# Fitting a nanobody around a phenylalanine

A phenylalanine sits at the heart of this binding site, on a short helix flanked by aspartates. It belongs to the target, a carrier domain-containing protein from a Candidatus Rokubacteria bacterium. Every structure and outcome here comes from prediction, with no measurement behind it.

Target sequence: MVPKPTEIGEALERFLRSAFSIREGDSGFDRDAQLYDSGFVDSAGVVELIDFLESTFDVGLQDDDVFSDEFTTINGISAIVHQRLATRVSPDEATGTDAARVAPPDR

Starting nanobody: EVQLVESGGGLVQPGGSLRLSCVGSGRIFGFNIMGWYRQAPGQEPEFLARILNDVLTSYADSVKGRFTISRDLAKSTVYLQMDYLKPEDTAVYYCNARTSSGKEEAWGQGTQVTVSS

Numbering runs sequentially along each chain and follows no antibody convention. The phenylalanine is target F67, and the nanobody faces it with its binding loops, CDR1, CDR2 and CDR3. Each design makes a substitution in the running best, initially the starting nanobody, and is compared with it.

## The side chains around target F67

Binder L52, in CDR2, rests against target V46 and F67. What happens when L52R puts a long, charged side chain there?

Result: Predicted affinity decreases sharply, and the complex cannot be modelled with confidence. Arginine probably suits this spot poorly because it is larger than leucine and brings a charge between nonpolar side chains.

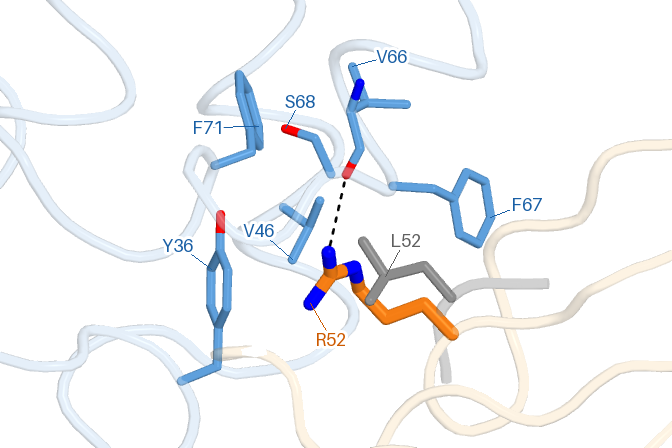
L52R near target V46 and F67, with the old side chain in gray, the new one in orange and target residues in blue. Only one of the repeated predictions is pictured each time, with dashes for its possible hydrogen bonds; the discussion ignores those that don't recur across predictions.

Binder R98, in CDR3, hydrogen-bonds to the backbone of target F67 and forms a salt bridge with target D69. It also lies against target R101, a like charge. Is it worth trading all this away with R98A?

Result: The substitution is computed to be unfavorable, and no reliable binding geometry emerges. Alanine can make neither the hydrogen bond nor the salt bridge, a loss that seems to outweigh any relief from repulsion.

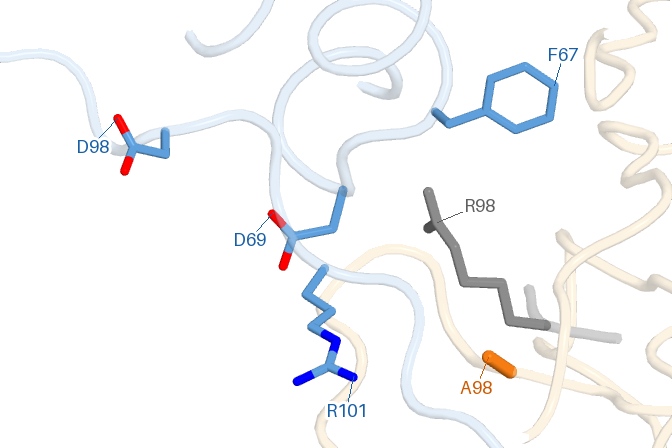
R98A with target F67, D69, D98 and R101.

Binder T57, in CDR2, only grazes target D63 and F67. What does the larger ring of T57H do here?

Result: Predicted affinity decreases, and the nanobody's placement becomes uncertain. The threonine's slight contacts do not explain why.

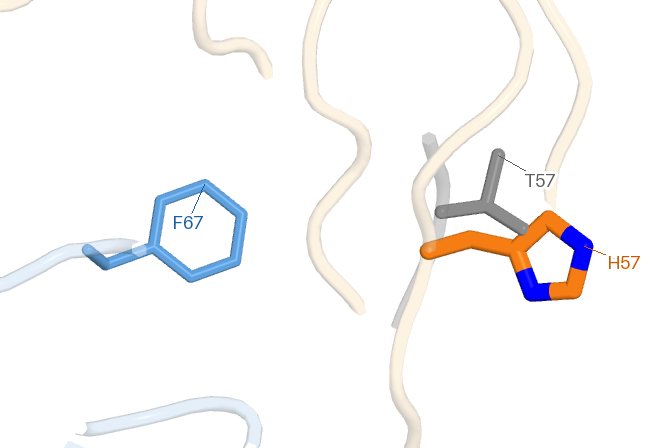
T57H beside target F67.

Next door, binder S58 hydrogen-bonds to target D63 and touches both D63 and F67. Can the position take an amide, as in S58N?

Result: The substitution is predicted to be harmless, though it brings no gain. Asparagine keeps the same contacts, plausibly because it too can donate a hydrogen bond to a carboxylate. Some contacts elsewhere drop away, including the bond from binder N53 to target S43. The starting nanobody remains the running best.

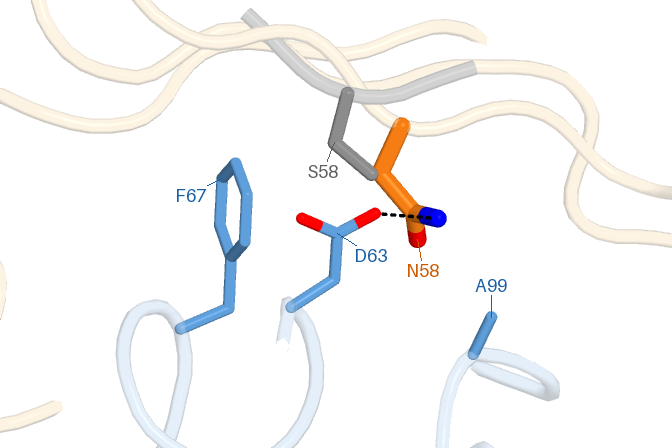
S58N with target D63, F67 and A99.

## The tip of CDR2 and the base of CDR3

Binder N53, in CDR2, sits against target S43 and hydrogen-bonds to it. With target D42 nearby, how does the positive charge of N53R fare?

Result: It is predicted to be harmful, leaving no dependable model of the complex. A neighboring aspartate is apparently not enough to make room for a long cation.

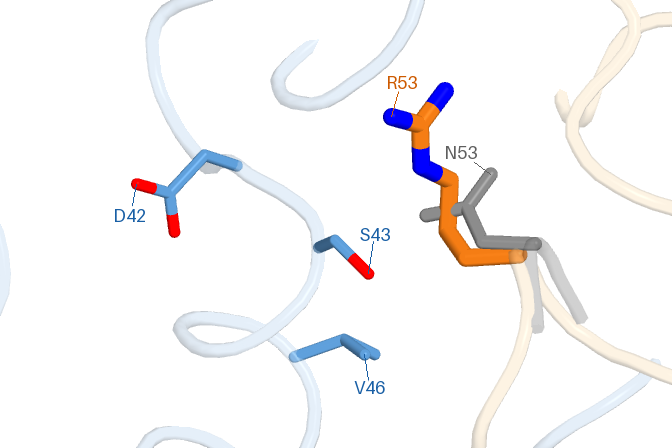
N53R near target D42, S43 and V46.

What about the opposite charge, with N53E replacing the same asparagine at target S43?

Result: Predicted affinity decreases here too, and the binding mode is again unresolved. Glutamate may be repelled by target D42. Since both charges lose ground, however, the cost of shielding any charge from water is a plausible shared cause.

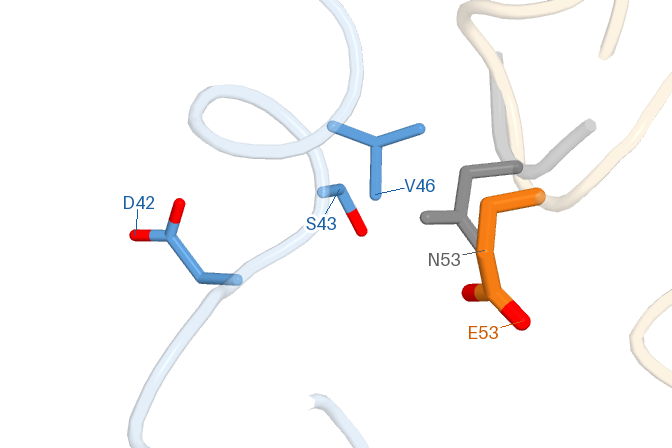
N53E near target D42, S43 and V46.

Tyrosine is large and can donate a hydrogen bond. With R98Y, can it stand in for the binder arginine that engages target D69 and the F67 backbone?

Result: The exchange is computed to be unfavorable, and the prediction settles on no trustworthy arrangement. Tyrosine cannot form a salt bridge, which suggests that bulk and a hydroxyl are poor replacements for the charge.

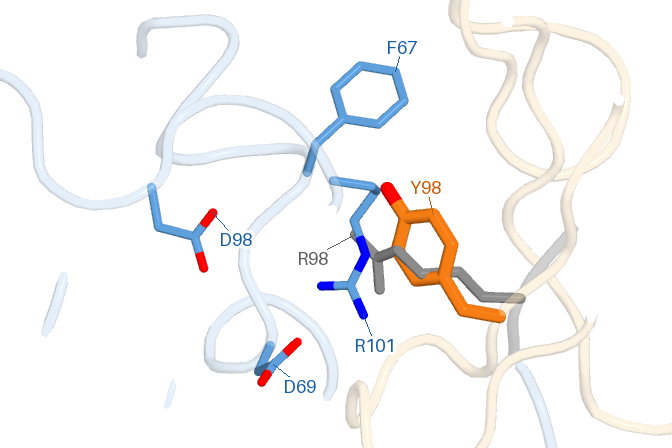
R98Y with target F67, D69, D98 and R101.

Binder N96, at the base of CDR3, has no consistent contact with the target. What follows from N96R?

Result: Predicted affinity increases, and this design becomes the running best. The new arginine forms a salt bridge with target D98 and leans against target V102, both in the target's C-terminal tail. Meanwhile, target R101 moves out of contact with binder Y37 and R98, ending the close approach of like charges. The gain probably comes from reaching an acidic partner and reseating the tail.

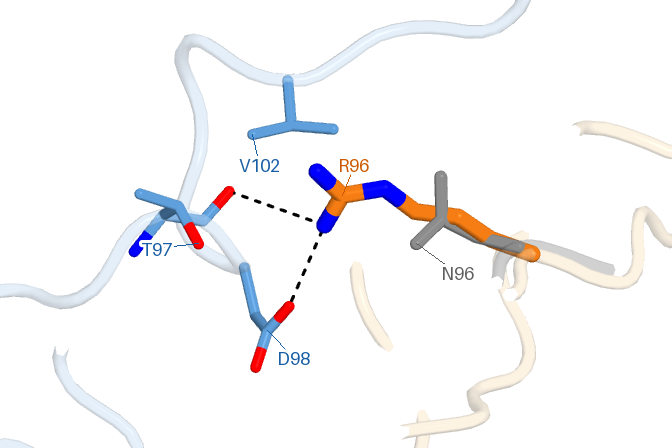
N96R with target T97, D98 and V102.

Back in CDR2, binder D54 merely brushes target S43. Does removing its charge with D54S matter?

Result: The substitution is predicted to be harmful. Serine is just as loosely engaged with target S43, while in CDR3 a backbone hydrogen bond between binder S101 and target D37 disappears. The local contacts offer no clear explanation.

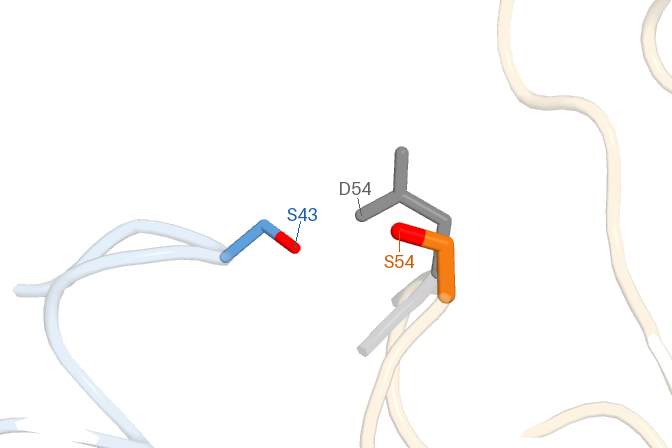
D54S beside target S43.

## CDR2 along the target helix

Binder N53 still holds its hydrogen bond to target S43, at the start of a helix. What if N53L puts a nonpolar side chain of similar size in its place?

Result: This is computed to be favorable, and the running best now carries N53L+N96R. Leucine gives up the hydrogen bond and lies against target D42. Binder L52 loses touch with target V46, but binder N32, in CDR1, now contacts target Y36 and hydrogen-bonds to its backbone and to target D37. An uncharged side chain of this shape may let the loops settle differently, so some of the benefit could arise away from the substitution.

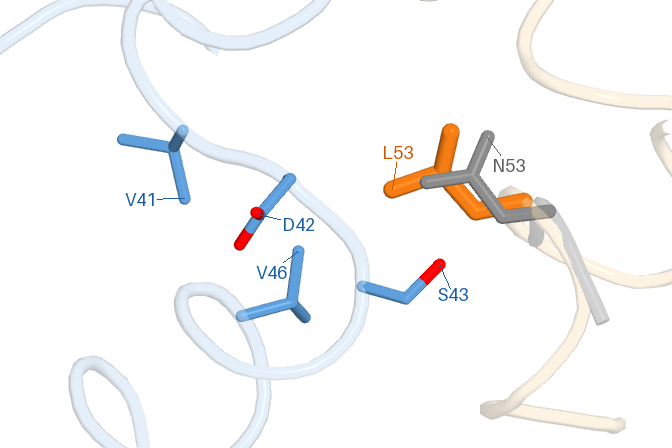
N53L with target V41, D42, S43 and V46.

Binder L56, also in CDR2, touches target V46. How does the much broader side chain of L56W fare?

Result: Predicted affinity decreases. Tryptophan reaches target I50, V66 and F67 and hydrogen-bonds to target D63, while binder V55 takes up contact with target V46. Across the interface, though, binder framework residues Y37 and F47 lose their hold on target D98. The ring may shift the whole nanobody, so that a richer local fit costs more elsewhere.

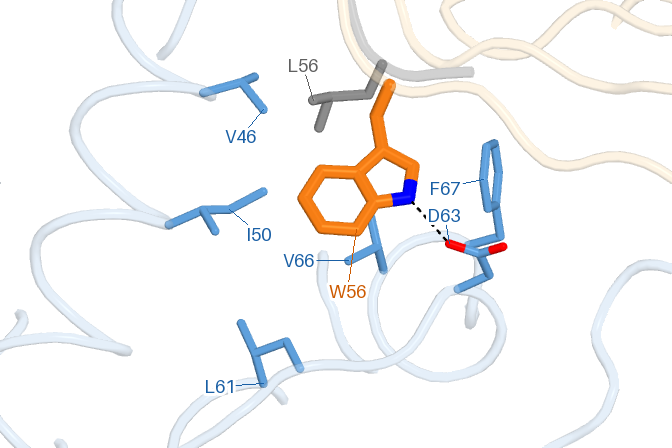
L56W among target V46, I50, D63, V66 and F67.

## CDR3 and the target's aspartates

In the running best, binder R98 forms salt bridges with target D69 and D98 and still bonds to the F67 backbone. Can the hydrocarbon side chain of R98L serve instead?

Result: The substitution is predicted to be harmful. Leucine finds no lasting partner, and binder Y37 and F47 lose contacts with the target's tail. As with alanine and tyrosine, the likely problem is that nothing answers the surrounding negative charge.

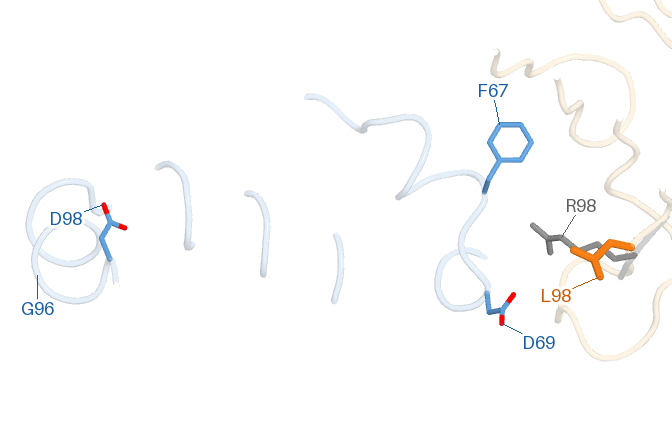
R98L with target F67, D69, G96 and D98.

And if R98E reverses the charge that faces those aspartates and that backbone?

Result: Predicted affinity decreases steeply. Glutamate makes no stable contact with the target. Binder S100 gains a contact with target T72, but binder N32 loses its bond to the target Y36 backbone, and binder Y37 and F47 release target D98. Repulsion added to the missing salt bridges would explain why this loss is larger than those with neutral side chains.

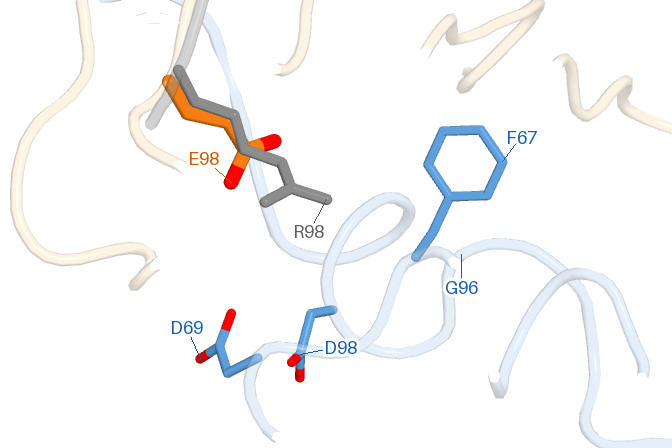
R98E with target F67, D69, G96 and D98.

## CDR1 and CDR2 at the aromatic patch

Binder I33, in CDR1, lies against target F67. What happens when I33F sets another aromatic ring beside it?

Result: The substitution is predicted to be helpful, giving a running best with I33F+N53L+N96R. Phenylalanine keeps the contact with target F67 and extends to target Y36 and T72. Binder S100 exchanges target Y36 for T72, while binder F47 loses its contact with target D98 and binder R50 loses its salt bridge to that residue. Filling the space between the target's aromatic rings appears to repay those losses.

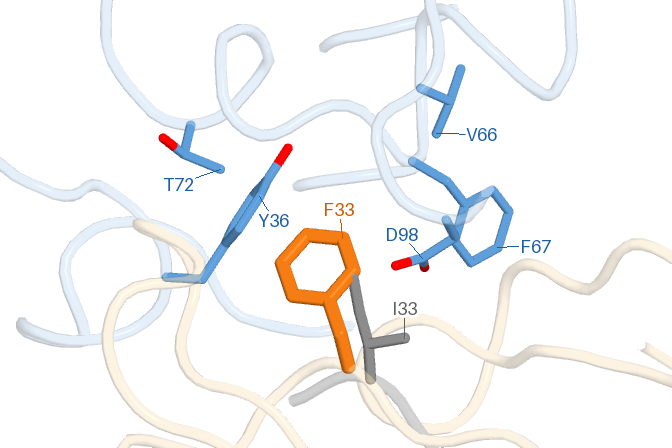
I33F with target Y36, V66, F67, T72 and D98.

Binder L52 now also touches target Y36 and F67. How does a ring fare at this position, with L52Y?

Result: It is computed to be strongly unfavorable, and no convincing complex is obtained. Tyrosine may be too bulky for the space that leucine occupies, with a hydroxyl that would also need a partner.

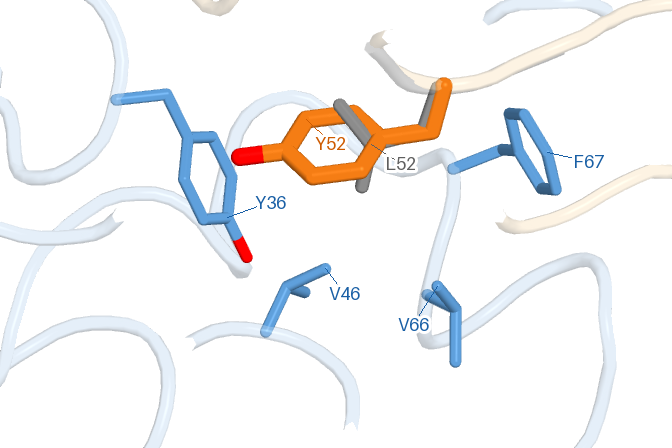
L52Y, laid onto the earlier design's pose, with target Y36, V46, V66 and F67.

Binder R50, in CDR2, forms a salt bridge with target D64 and lies along target F67 and D98. What does trimming it back with R50A do?

Result: Predicted affinity decreases greatly. Alanine still touches target F67, but the bridge to D64 is gone, as is the bridge between binder R96 and target D98. The arginine probably both anchors the target's helix and helps position its tail.

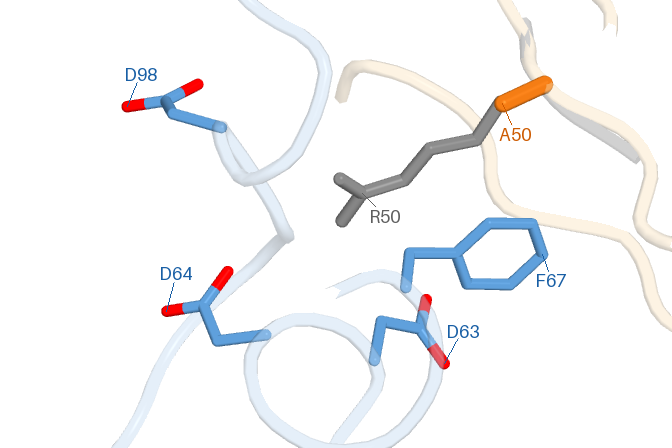
R50A with target D63, D64, F67 and D98.

R50K keeps the positive charge. Can lysine take over the binder arginine's contacts with target D64, F67 and D98?

Result: This substitution is predicted to be very harmful as well. Lysine touches target F67 and D98, but its salt bridge goes to D98 and leaves D64 behind. Binder R98 loses its own bridge to target D98, and binder Y37 parts from target V102. Both replacements miss target D64, suggesting that arginine's reach and flat guanidinium group matter beyond the charge alone.

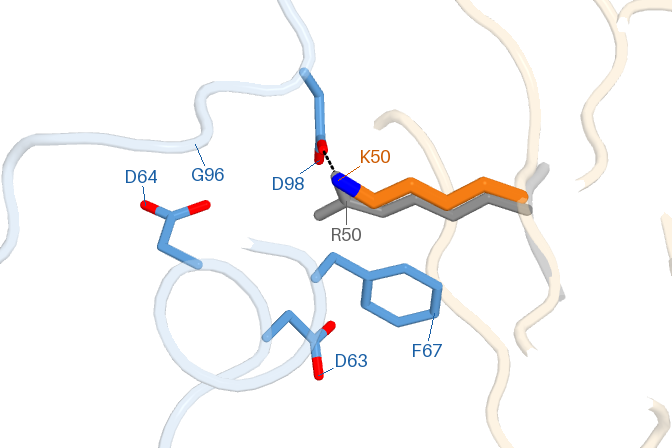
R50K with target D63, D64, F67, G96 and D98.

Binder L53 rests against target D42. Does a shorter nonpolar side chain, L53V, do the same job?

Result: The substitution is computed to be highly unfavorable, and where the nanobody sits becomes unclear. Being nonpolar is evidently not sufficient. Valine branches right next to the backbone, unlike leucine or asparagine, so it may strain the loop or fall short of the target.

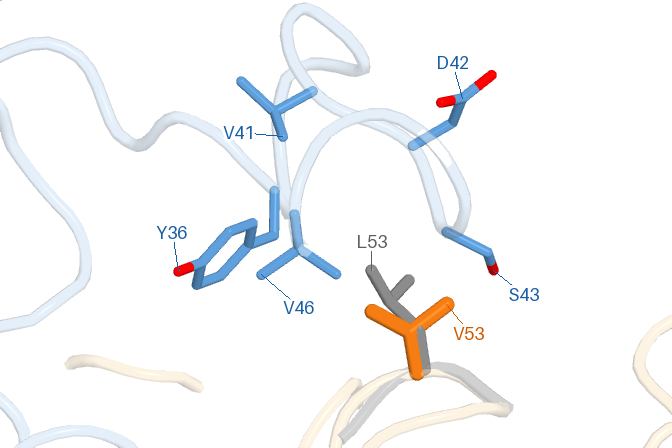
L53V, laid onto the earlier design's pose, with target Y36, V41, D42, S43 and V46.

Binder L52 remains against target Y36 and F67. What does L52F, a ring without tyrosine's hydroxyl, do there?

Result: Predicted affinity decreases markedly. Phenylalanine touches target Y36, V46 and F67, but binder N32 and F33 lose contact with target Y36, and F33 also loses target T72. The ring seems to crowd out its CDR1 neighbors. Limited space would fit the results for arginine, tyrosine and phenylalanine alike.

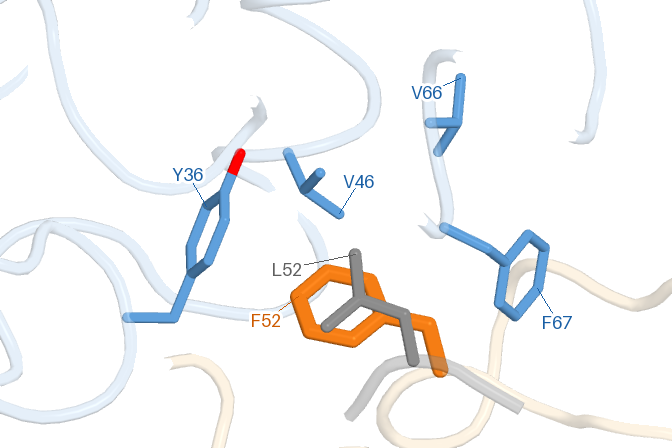
L52F with target Y36, V46, V66 and F67.

## The whole interface

The best design overall carries I33F+N53L+N96R. Its predicted affinity is far higher than that of the starting nanobody, and its interface is modelled with confidence.

Final nanobody: EVQLVESGGGLVQPGGSLRLSCVGSGRIFGFNFMGWYRQAPGQEPEFLARILLDVLTSYADSVKGRFTISRDLAKSTVYLQMDYLKPEDTAVYYCRARTSSGKEEAWGQGTQVTVSS

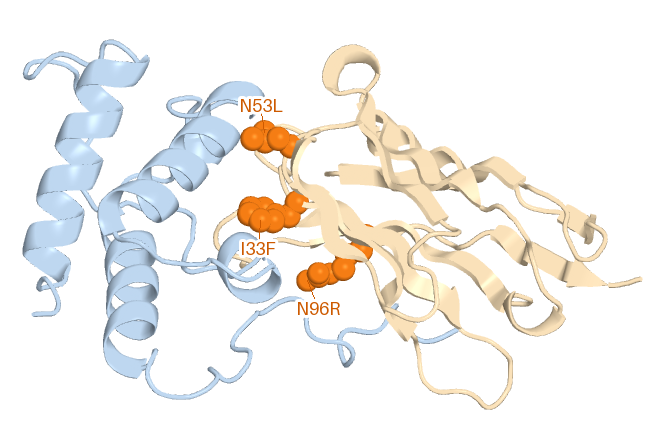
The final complex, with the target in pale blue, the binder in pale orange and the side chains that differ from the start as orange spheres.

What does this target want from a binder? The predictions favor a closely fitted nonpolar core against target Y36 and F67, with phenylalanine at binder position 33 and leucine at 52. They also favor leucine at binder 53, against target D42, and at binder 56, against target V46 and I50.

Around that core, they favor arginines that meet the target's aspartates: binder R50 with D64, binder R96 with D98, and binder R98 with D69, D98 and the F67 backbone. Binder 58 takes either serine or asparagine as a hydrogen-bond donor to target D63. Binder T57 and D54 are better kept than changed to histidine and serine, although the reasons are unclear.

The predictions argue against larger side chains at binder 52, tryptophan at 56, and a charge or valine at 53. They also disfavor giving up the arginine at binder 50, even for lysine, or at 98, above all for an acid. Extra contacts at one position are worth pursuing only when they outweigh what the rest of the modelled interface gives up.